Side-chain changes in a minibinder against a nuclear transport factor 2 family protein

The target was a nuclear transport factor 2 family protein from Enterobacterales.

Target sequence: MSHENEEIIASKNRSLALEVLQTVGTERNYELMADDIVIEFPYGPSLGMPDRFEGKETVVTYLRQMAEQLKGLKMKDITVHSVAGNPDMVFAEYKGDAPTPGGGFYTQIYINRLTFRNGLMTSMREFWDPKRIVDALNGRFEGNV

Starting binder sequence: MLKFSGKTVTAKELKEVFEKAKEMYKKIVDEARKKFDDHEKVDEEAKDFDPEILLSMLFGVEVDPEEIKERLKKKLKR

Predicted complex (target, then binder):
């Protein structure tokens, strides 16, 4: 693959990664997923959560439930970065926030590794702070900086 | 009860976990309405899901229904 073709693919995948993150909680987000998508949450087991969901049906089932419970979740301050020598892979840094049911607030800082094939997302590995999730749902999360 | 531990799950299993969490909370609220005369207060105190039910619905986290019942009872006695 030539360097010019790699940059075209990388640039397209950076744009797709941005769109994936901007469409969290919507049907457009799910349309960007490959049928064989895998998503991972490496810190999820600290909450008793599975660290891996395989296949679009399973992934979308989970994500729809999250969107229903965190209806105001929005990602912001998004930066996307290609990986040298691997135009199919994108890393992103971003923040997210949402009000939670029960009057709490959820805030988070993420790192995400996404991969793409033929214009569709084939995987993501999303890193987040489990304590922020628990504290927001229990009403313990306060913005003491 | 509602626990995932490092294993791949299916969409059917996820849906079952989510529905069981919703049904559990509904039963807890229905029980409170049978024991507490002020039904408007029960509905108001239970209008938002208990934090452990939310964790189960969002992340498949294990819940203890007895702790959920106790938290609701304490709210109703205030």
């Amino acid at each position: 693959m030539s360097h010019e073709n790699e940059e075209i693919i990388a640039s397209k995948n950076r744009s797709l990664a941005l769109e994936v993150l901007q469409t969290v909680g919507t049907e457009r987000n799910y349309e960007l997923m490959a049928d064989d998508i895998v998503i991972e949450f490496p810190y999820g087991p600290s909450l008793g959560m599975p660290d891996r969901f395989e296949g679009k049906e399973t992934v979308v089932t989970y994500l729809r439930q999250m969107a229903e419970q965190l209806k105001g979740l929005k990602m912001k301050d998004i930066t996307v970065h290609s990986v040298a020598g691997n135009p199919d892979m994108v890393f992103a840094e971003y923040k997210g926030d949402a009000p939670t049911p029960g009057g709490g607030f959820y805030t988070q800082i993420y790192i995400n590794r996404l991969t793409f094939r033929n214009g569709l997302m084939t995987s993501m590995r999303e890193f987040w702070d489990p304590k922020r999730i628990v504290d927001a749902l229990n009403g313990r999360f306060e913005g003491n900086v | 009860m509602l626990k995932f531990s490092g294993k791949t799950v299916t969409a059917k299993e996820l849906k079952e976990v989510f529905e069981k969490a919703k049904e559990m909370y509904k039963k807890i609220v229905d029980e409170a309405r049978k024991k507490f005369d002020d039904h408007e207060k029960v509905d108001e105190e239970a209008k938002d899901f208990d934090p452990e039910i939310l964790l189960s619905m969002l992340f498949g986290v294990e819940v203890d229904p007895e702790e959920i019942k106790e938290r609701l009872k304490k709210k109703l006695k205030r």

All structures and changes in binding came from a computational model that assessed predicted interfaces, and none was measured.

The first step combined L14R and L54Y and gave a much poorer predicted binder. In the binder's first helix, Leu14 had rested against the target's Phe53, Thr58, Thr61 and Tyr62; in the second, Leu54 had met the target's Gln69, Pro101 and Leu137. The variant could not be placed reliably. Either the new charge or the added bulk might have been responsible, and the starting sequence remained the working design.

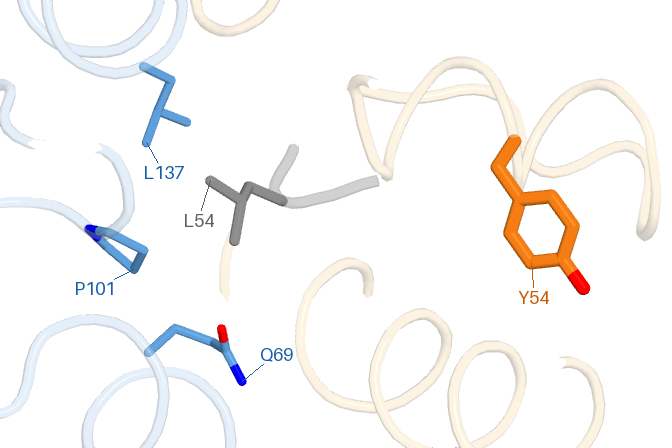
L54Y overlaid on the earlier pose near Gln69, Pro101 and Leu137, with the old side chain gray, the new one orange and target residues blue. In every panel, a dashed line is a polar contact in that particular model; some don't hold up in repeat predictions, and the text doesn't count them.

With L14W alone, predicted binding was reduced, and the binder's position was again uncertain. Tryptophan is hydrophobic like leucine, but its rigid rings may have fitted poorly beside the target's Phe53 and Tyr62.

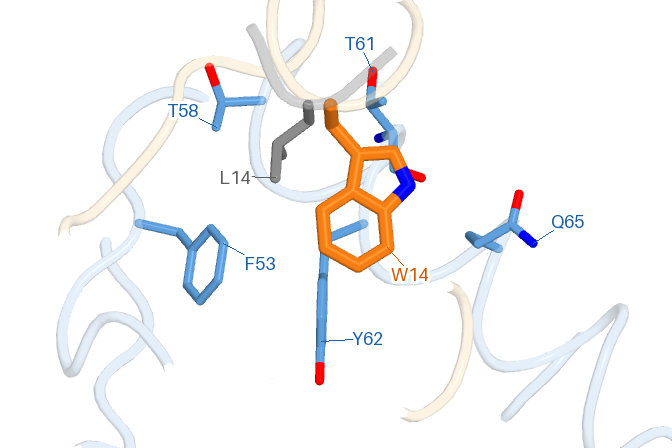
L14W overlaid on the earlier pose near the target's Phe53, Thr58, Thr61 and Tyr62.

L14H was predicted to be harmful and also yielded no dependable complex. Histidine is smaller than tryptophan but flat and polar, suggesting that this patch favored leucine's aliphatic character as well as its size.

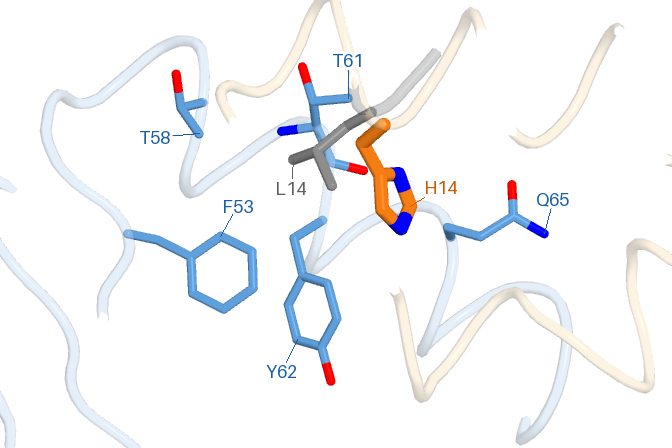
L14H overlaid on the earlier pose near the target's Phe53, Thr58, Thr61 and Tyr62.

The pair V9L and F18I was inferior by the score. The binder's Val9, in a loop, had touched the target's Phe53, while Phe18, in the first helix, had covered the target's Thr61, Tyr62 and Gln65. One side chain grew and the other lost its ring, but with no trustworthy structure their effects could not be separated.

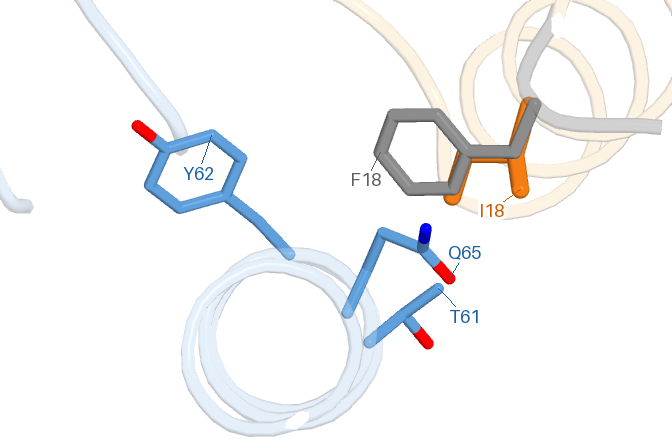
F18I beside the target's Thr61, Tyr62 and Gln65.

With V9G, the modelled interface improved greatly. Valine's contact with the target's Phe53 gave way to a backbone hydrogen bond between Gly9 and the target's Arg52. The binder shifted, its Lys7 forming a backbone hydrogen bond with the target's Asp51 and its Phe4 reaching Phe53, while Ala11 and Leu14 drew away from the target's Thr58. Removing the side chain probably let the loop approach the target's strand closely enough to pair with it. This variant became the working design.

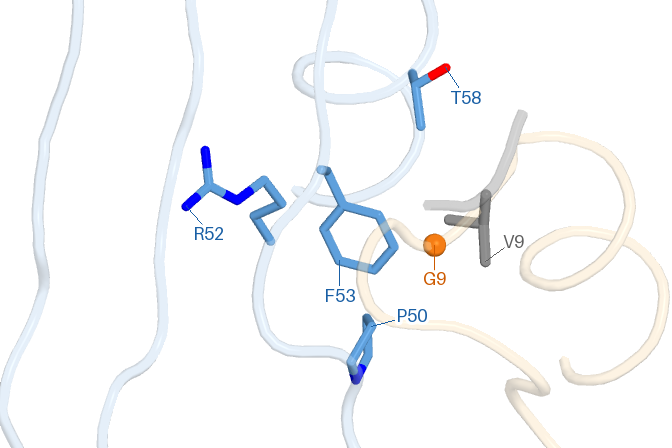
V9G beside the target's Pro50, Arg52, Phe53 and Thr58.

G9M gave a far poorer predicted binder that could not be docked with confidence. Methionine plausibly obstructed the close backbone approach to the target's Arg52 that glycine had allowed.

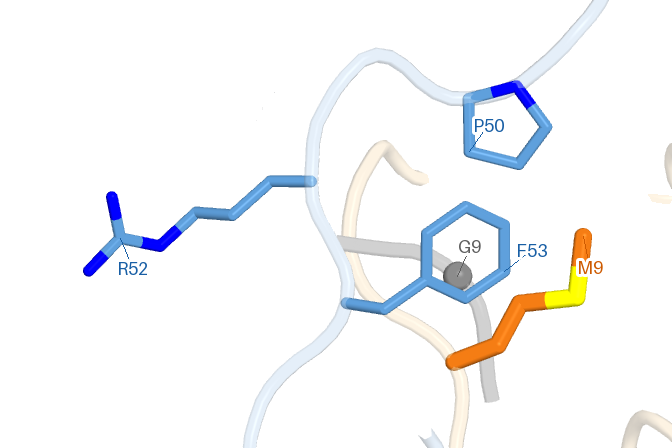
G9M beside the target's Pro50, Arg52 and Phe53.

The next step paired D48N and L54I in the second helix, and predicted binding was essentially unchanged. The binder's Asp48 had only grazed the target's Pro101, whereas Asn48, whose amide can donate a hydrogen bond, bonded to that residue's backbone. Ile54 retained leucine's contact with the target's Gln69 but not with Gln65. The new bond brought no evident net benefit, and neither mutation was kept.

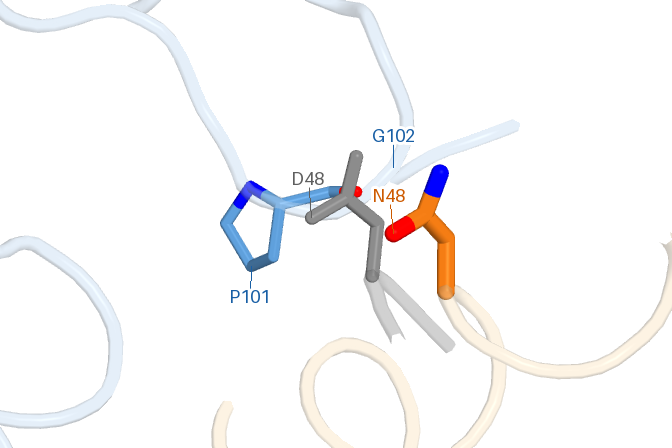
D48N beside the target's Pro101 and Gly102.

When D48N was combined with F59T, the modelled interface deteriorated sharply. This time Asn48 merely brushed the target's Pro101 and Gly102. Phe59, in the binder's second helix, had nestled among the target's Leu47, Met49, Met66, Ile133 and Leu137, of which the small, polar threonine reached only Leu47 and Ile133. An underfilled hydrophobic pocket was the likelier cause, although this step did not isolate it.

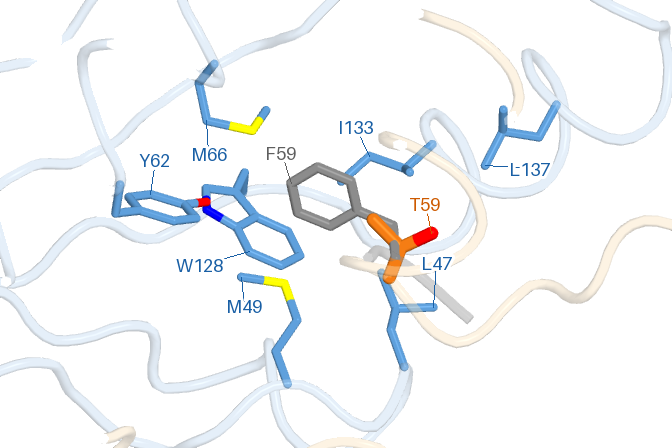
F59T among the target's Leu47, Met49, Met66, Ile133 and Leu137.

F18W was predicted to be very harmful. Tryptophan lay against the target's Gln65 as phenylalanine had, but the binder moved, and its Pro51, Leu54 and Leu55 lost contact with the target's Gln69, Gln65 and Met66, respectively. The larger ring in the first helix seemed to have displaced the second.

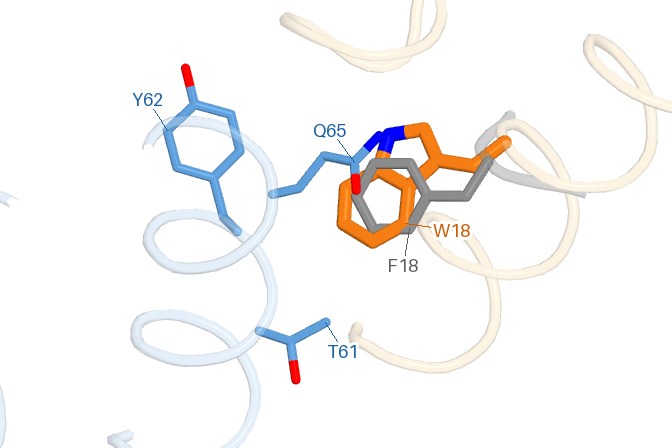
F18W beside the target's Thr61, Tyr62 and Gln65.

K7E was far inferior by the score and left no reliable binding arrangement. The binder's Lys7 had made backbone hydrogen bonds with the target's Asp51 and Arg52, and had also leaned on Asp51. Glutamate would have removed the like-charge pairing with Arg52, but may have introduced a more damaging repulsion from Asp51.

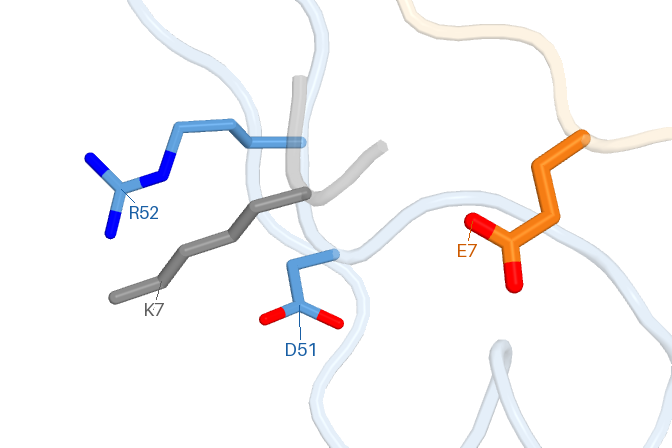
K7E overlaid on the earlier pose near the target's Asp51 and Arg52.

L14H, now tested with Gly9 present, greatly reduced predicted binding. Leucine had still been seated against the target's Phe53 and Tyr62, and with histidine the placement was once more uncertain. The rearranged loop apparently did not make a polar ring acceptable there.

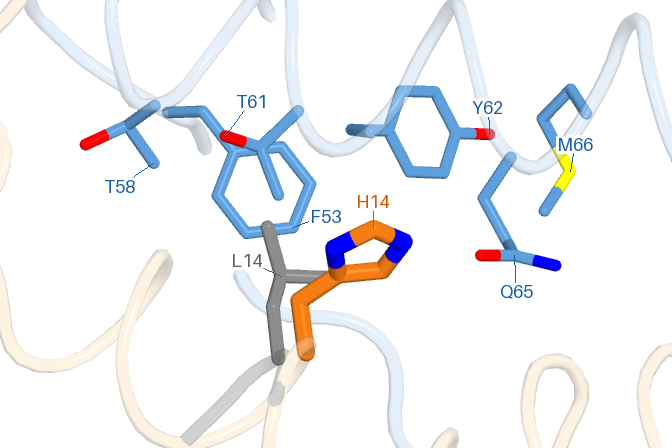
L14H overlaid on the earlier pose near the target's Phe53, Tyr62 and Met66.

K3N, in the binder's N-terminal loop, produced a much poorer predicted binder. Lysine had made only glancing contact with the target's Leu47, as asparagine did with Gly48. The binder's neighboring Phe4 lost its contact with the target's Phe53, hinting at a disturbed loop, but the contacts did not fully explain so large an effect.

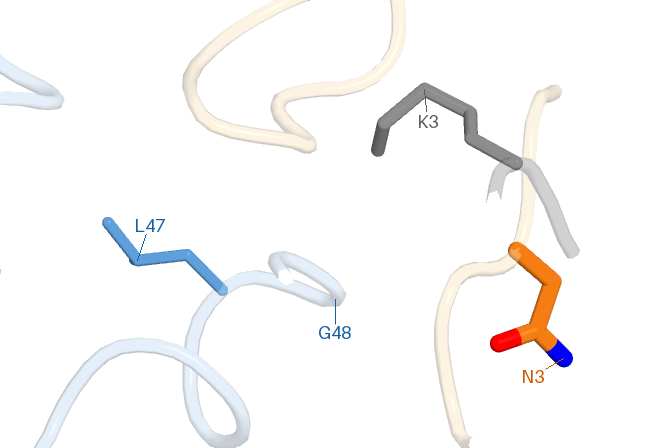
K3N beside the target's Leu47 and Gly48.

The modelled interface deteriorated markedly with F4T. The binder's Phe4 had lain across the target's Pro50 and Phe53, whereas threonine made no lasting contact. Proline and phenylalanine rings both make good partners for an aromatic face, so the loop had probably lost an anchor.

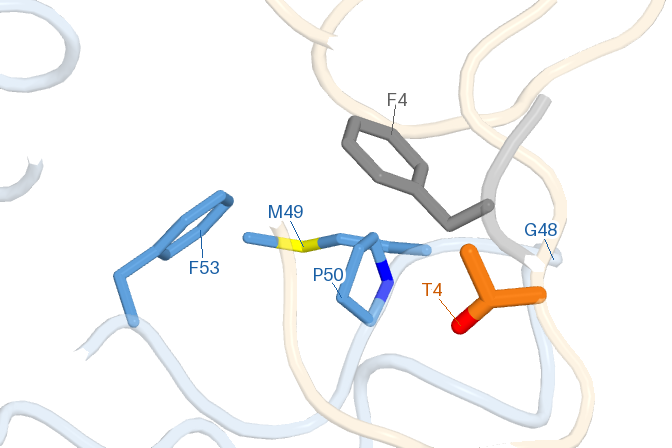
F4T beside the target's Met49, Pro50 and Phe53.

K7R was predicted to be strongly harmful. Arginine preserved the backbone hydrogen bonds with the target's Asp51 and Arg52 and added a salt bridge to Asp51, while remaining, like lysine, near the positive charge of Arg52. These contacts did not account for the decline, and showed that an added salt bridge need not improve a design.

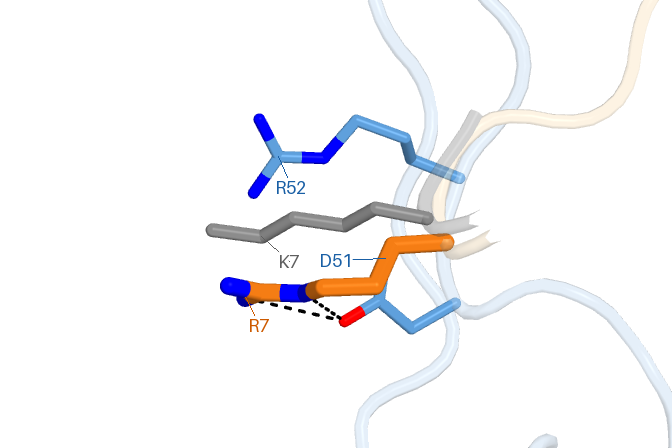
K7R beside the target's Asp51 and Arg52.

F4W and V61I together gave a better predicted binder. Trp4 kept the contacts with the target's Pro50 and Phe53 and extended to Met49. In the loop after the second helix, Ile61 met the target's Leu47, whereas valine had touched Val134 and Leu137. The binder's Leu14 and Phe18 also gained contact with the target's Thr61, and Leu55 with Leu70, although Leu54 left Gln65. Broader hydrophobic coverage may have helped, but neither mutation could be credited alone. Both were carried into the working design.

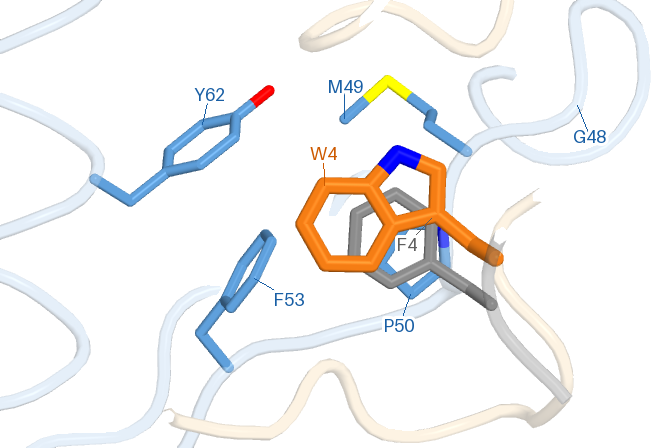
F4W beside the target's Met49, Pro50 and Phe53.

F59T on its own reduced predicted binding severely. Phenylalanine had engaged the target's Leu47, Met66, Ile133 and Leu137, but threonine scarcely reached Leu47 and Met49. The binder shifted, and its Leu55 lost the target's Met66 and Gln69. This supported the inference that the ring both filled the pocket and held the second helix in place.

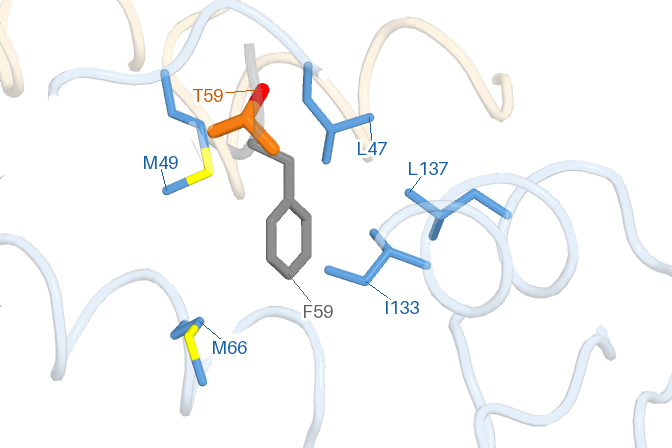
F59T among the target's Leu47, Met49, Met66, Ile133 and Leu137.

L54I alone was predicted to be harmless, with no clear gain, and was not retained. Both isomers rested against the target's Gln69, so the position of the side-chain branch appeared to matter little.

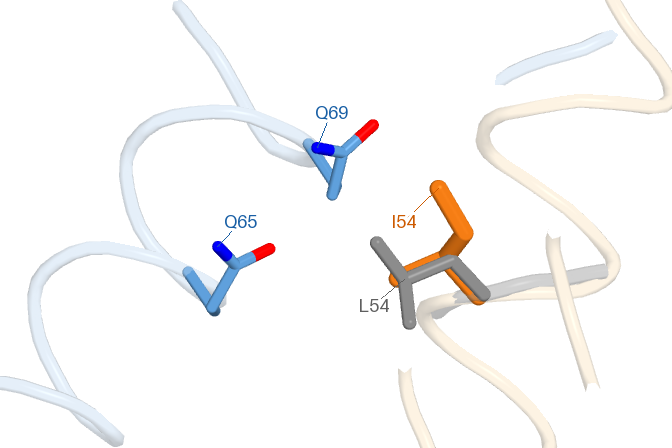
L54I beside the target's Gln65 and Gln69.

The combination of K27R and F59T was far inferior by the score. Neither lysine nor arginine at position 27, in the binder's first helix, made persistent contact with the target. Thr59 kept only the target's Leu47, and as the binder moved, its Leu55 parted from Met66, Gln69 and Leu70. The pattern resembled that of F59T alone.

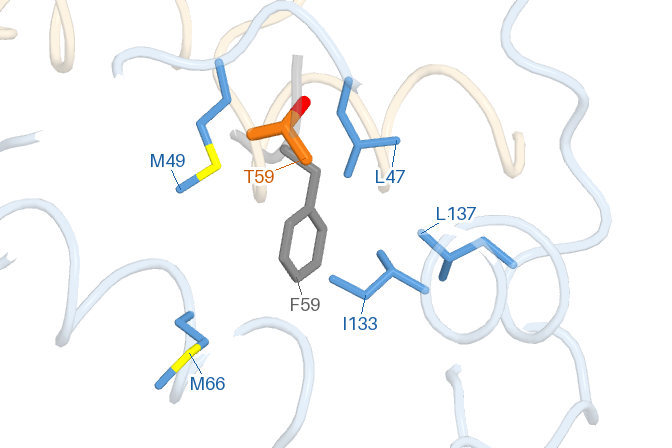
F59T, made together with K27R, near the target's Leu47, Met66, Ile133 and Leu137.

With F59T and R71K, the modelled interface again deteriorated greatly. Thr59 touched only the target's Met49. In the binder's third helix, Lys71 reached the target's Phe141, where arginine had made no stable contact, and the binder's Glu52 formed a salt bridge with the target's Arg140. These additions evidently did not make up for the vacated pocket.

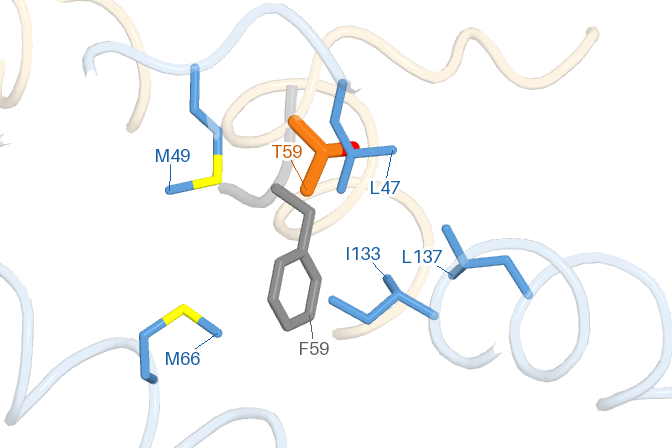
F59T, made together with R71K, near the target's Met49, Met66, Ile133 and Leu137.

The best design overall carried F4W, V9G and V61I. It was a far better predicted binder than the starting sequence, and its interface was modelled with confidence.

Final binder sequence: MLKWSGKTGTAKELKEVFEKAKEMYKKIVDEARKKFDDHEKVDEEAKDFDPEILLSMLFGIEVDPEEIKERLKKKLKR

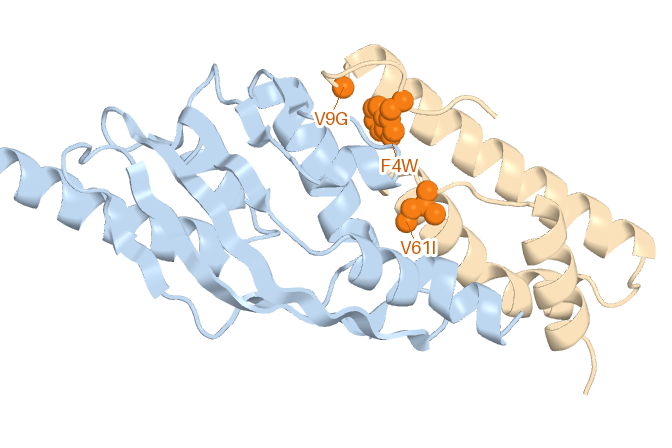
The final complex, with the target pale blue, the binder pale orange and side chains that differ from the start as orange spheres.

Taken together, the predictions favored a binder whose loop paired with the target's backbone at Asp51 and Arg52, with glycine at binder position 9 and lysine at position 7. A large aromatic residue at position 4 suited the target's Met49, Pro50 and Phe53. The helices were best served by Leu14 against the target's Tyr62, Phe18 against Thr61 and Gln65, and Phe59 in the pocket formed by Leu47, Met66, Ile133 and Leu137. The binder's Leu55 and Leu58, never varied, extended this packing around the target's Met66. Position 54 accepted leucine or isoleucine, and isoleucine at position 61 was favored in combination with Trp4.

The predictions disfavored threonine in place of the aromatic residues at positions 4 and 59, tryptophan or histidine at 14, tryptophan at 18 and a bulky side chain at 9. They also disfavored replacing Lys3 with asparagine, or Lys7 with glutamate or arginine. Close backbone pairing and well-fitted hydrophobic side chains accompanied the predicted gains, whereas no variant with an added side-chain hydrogen bond or salt bridge came out ahead.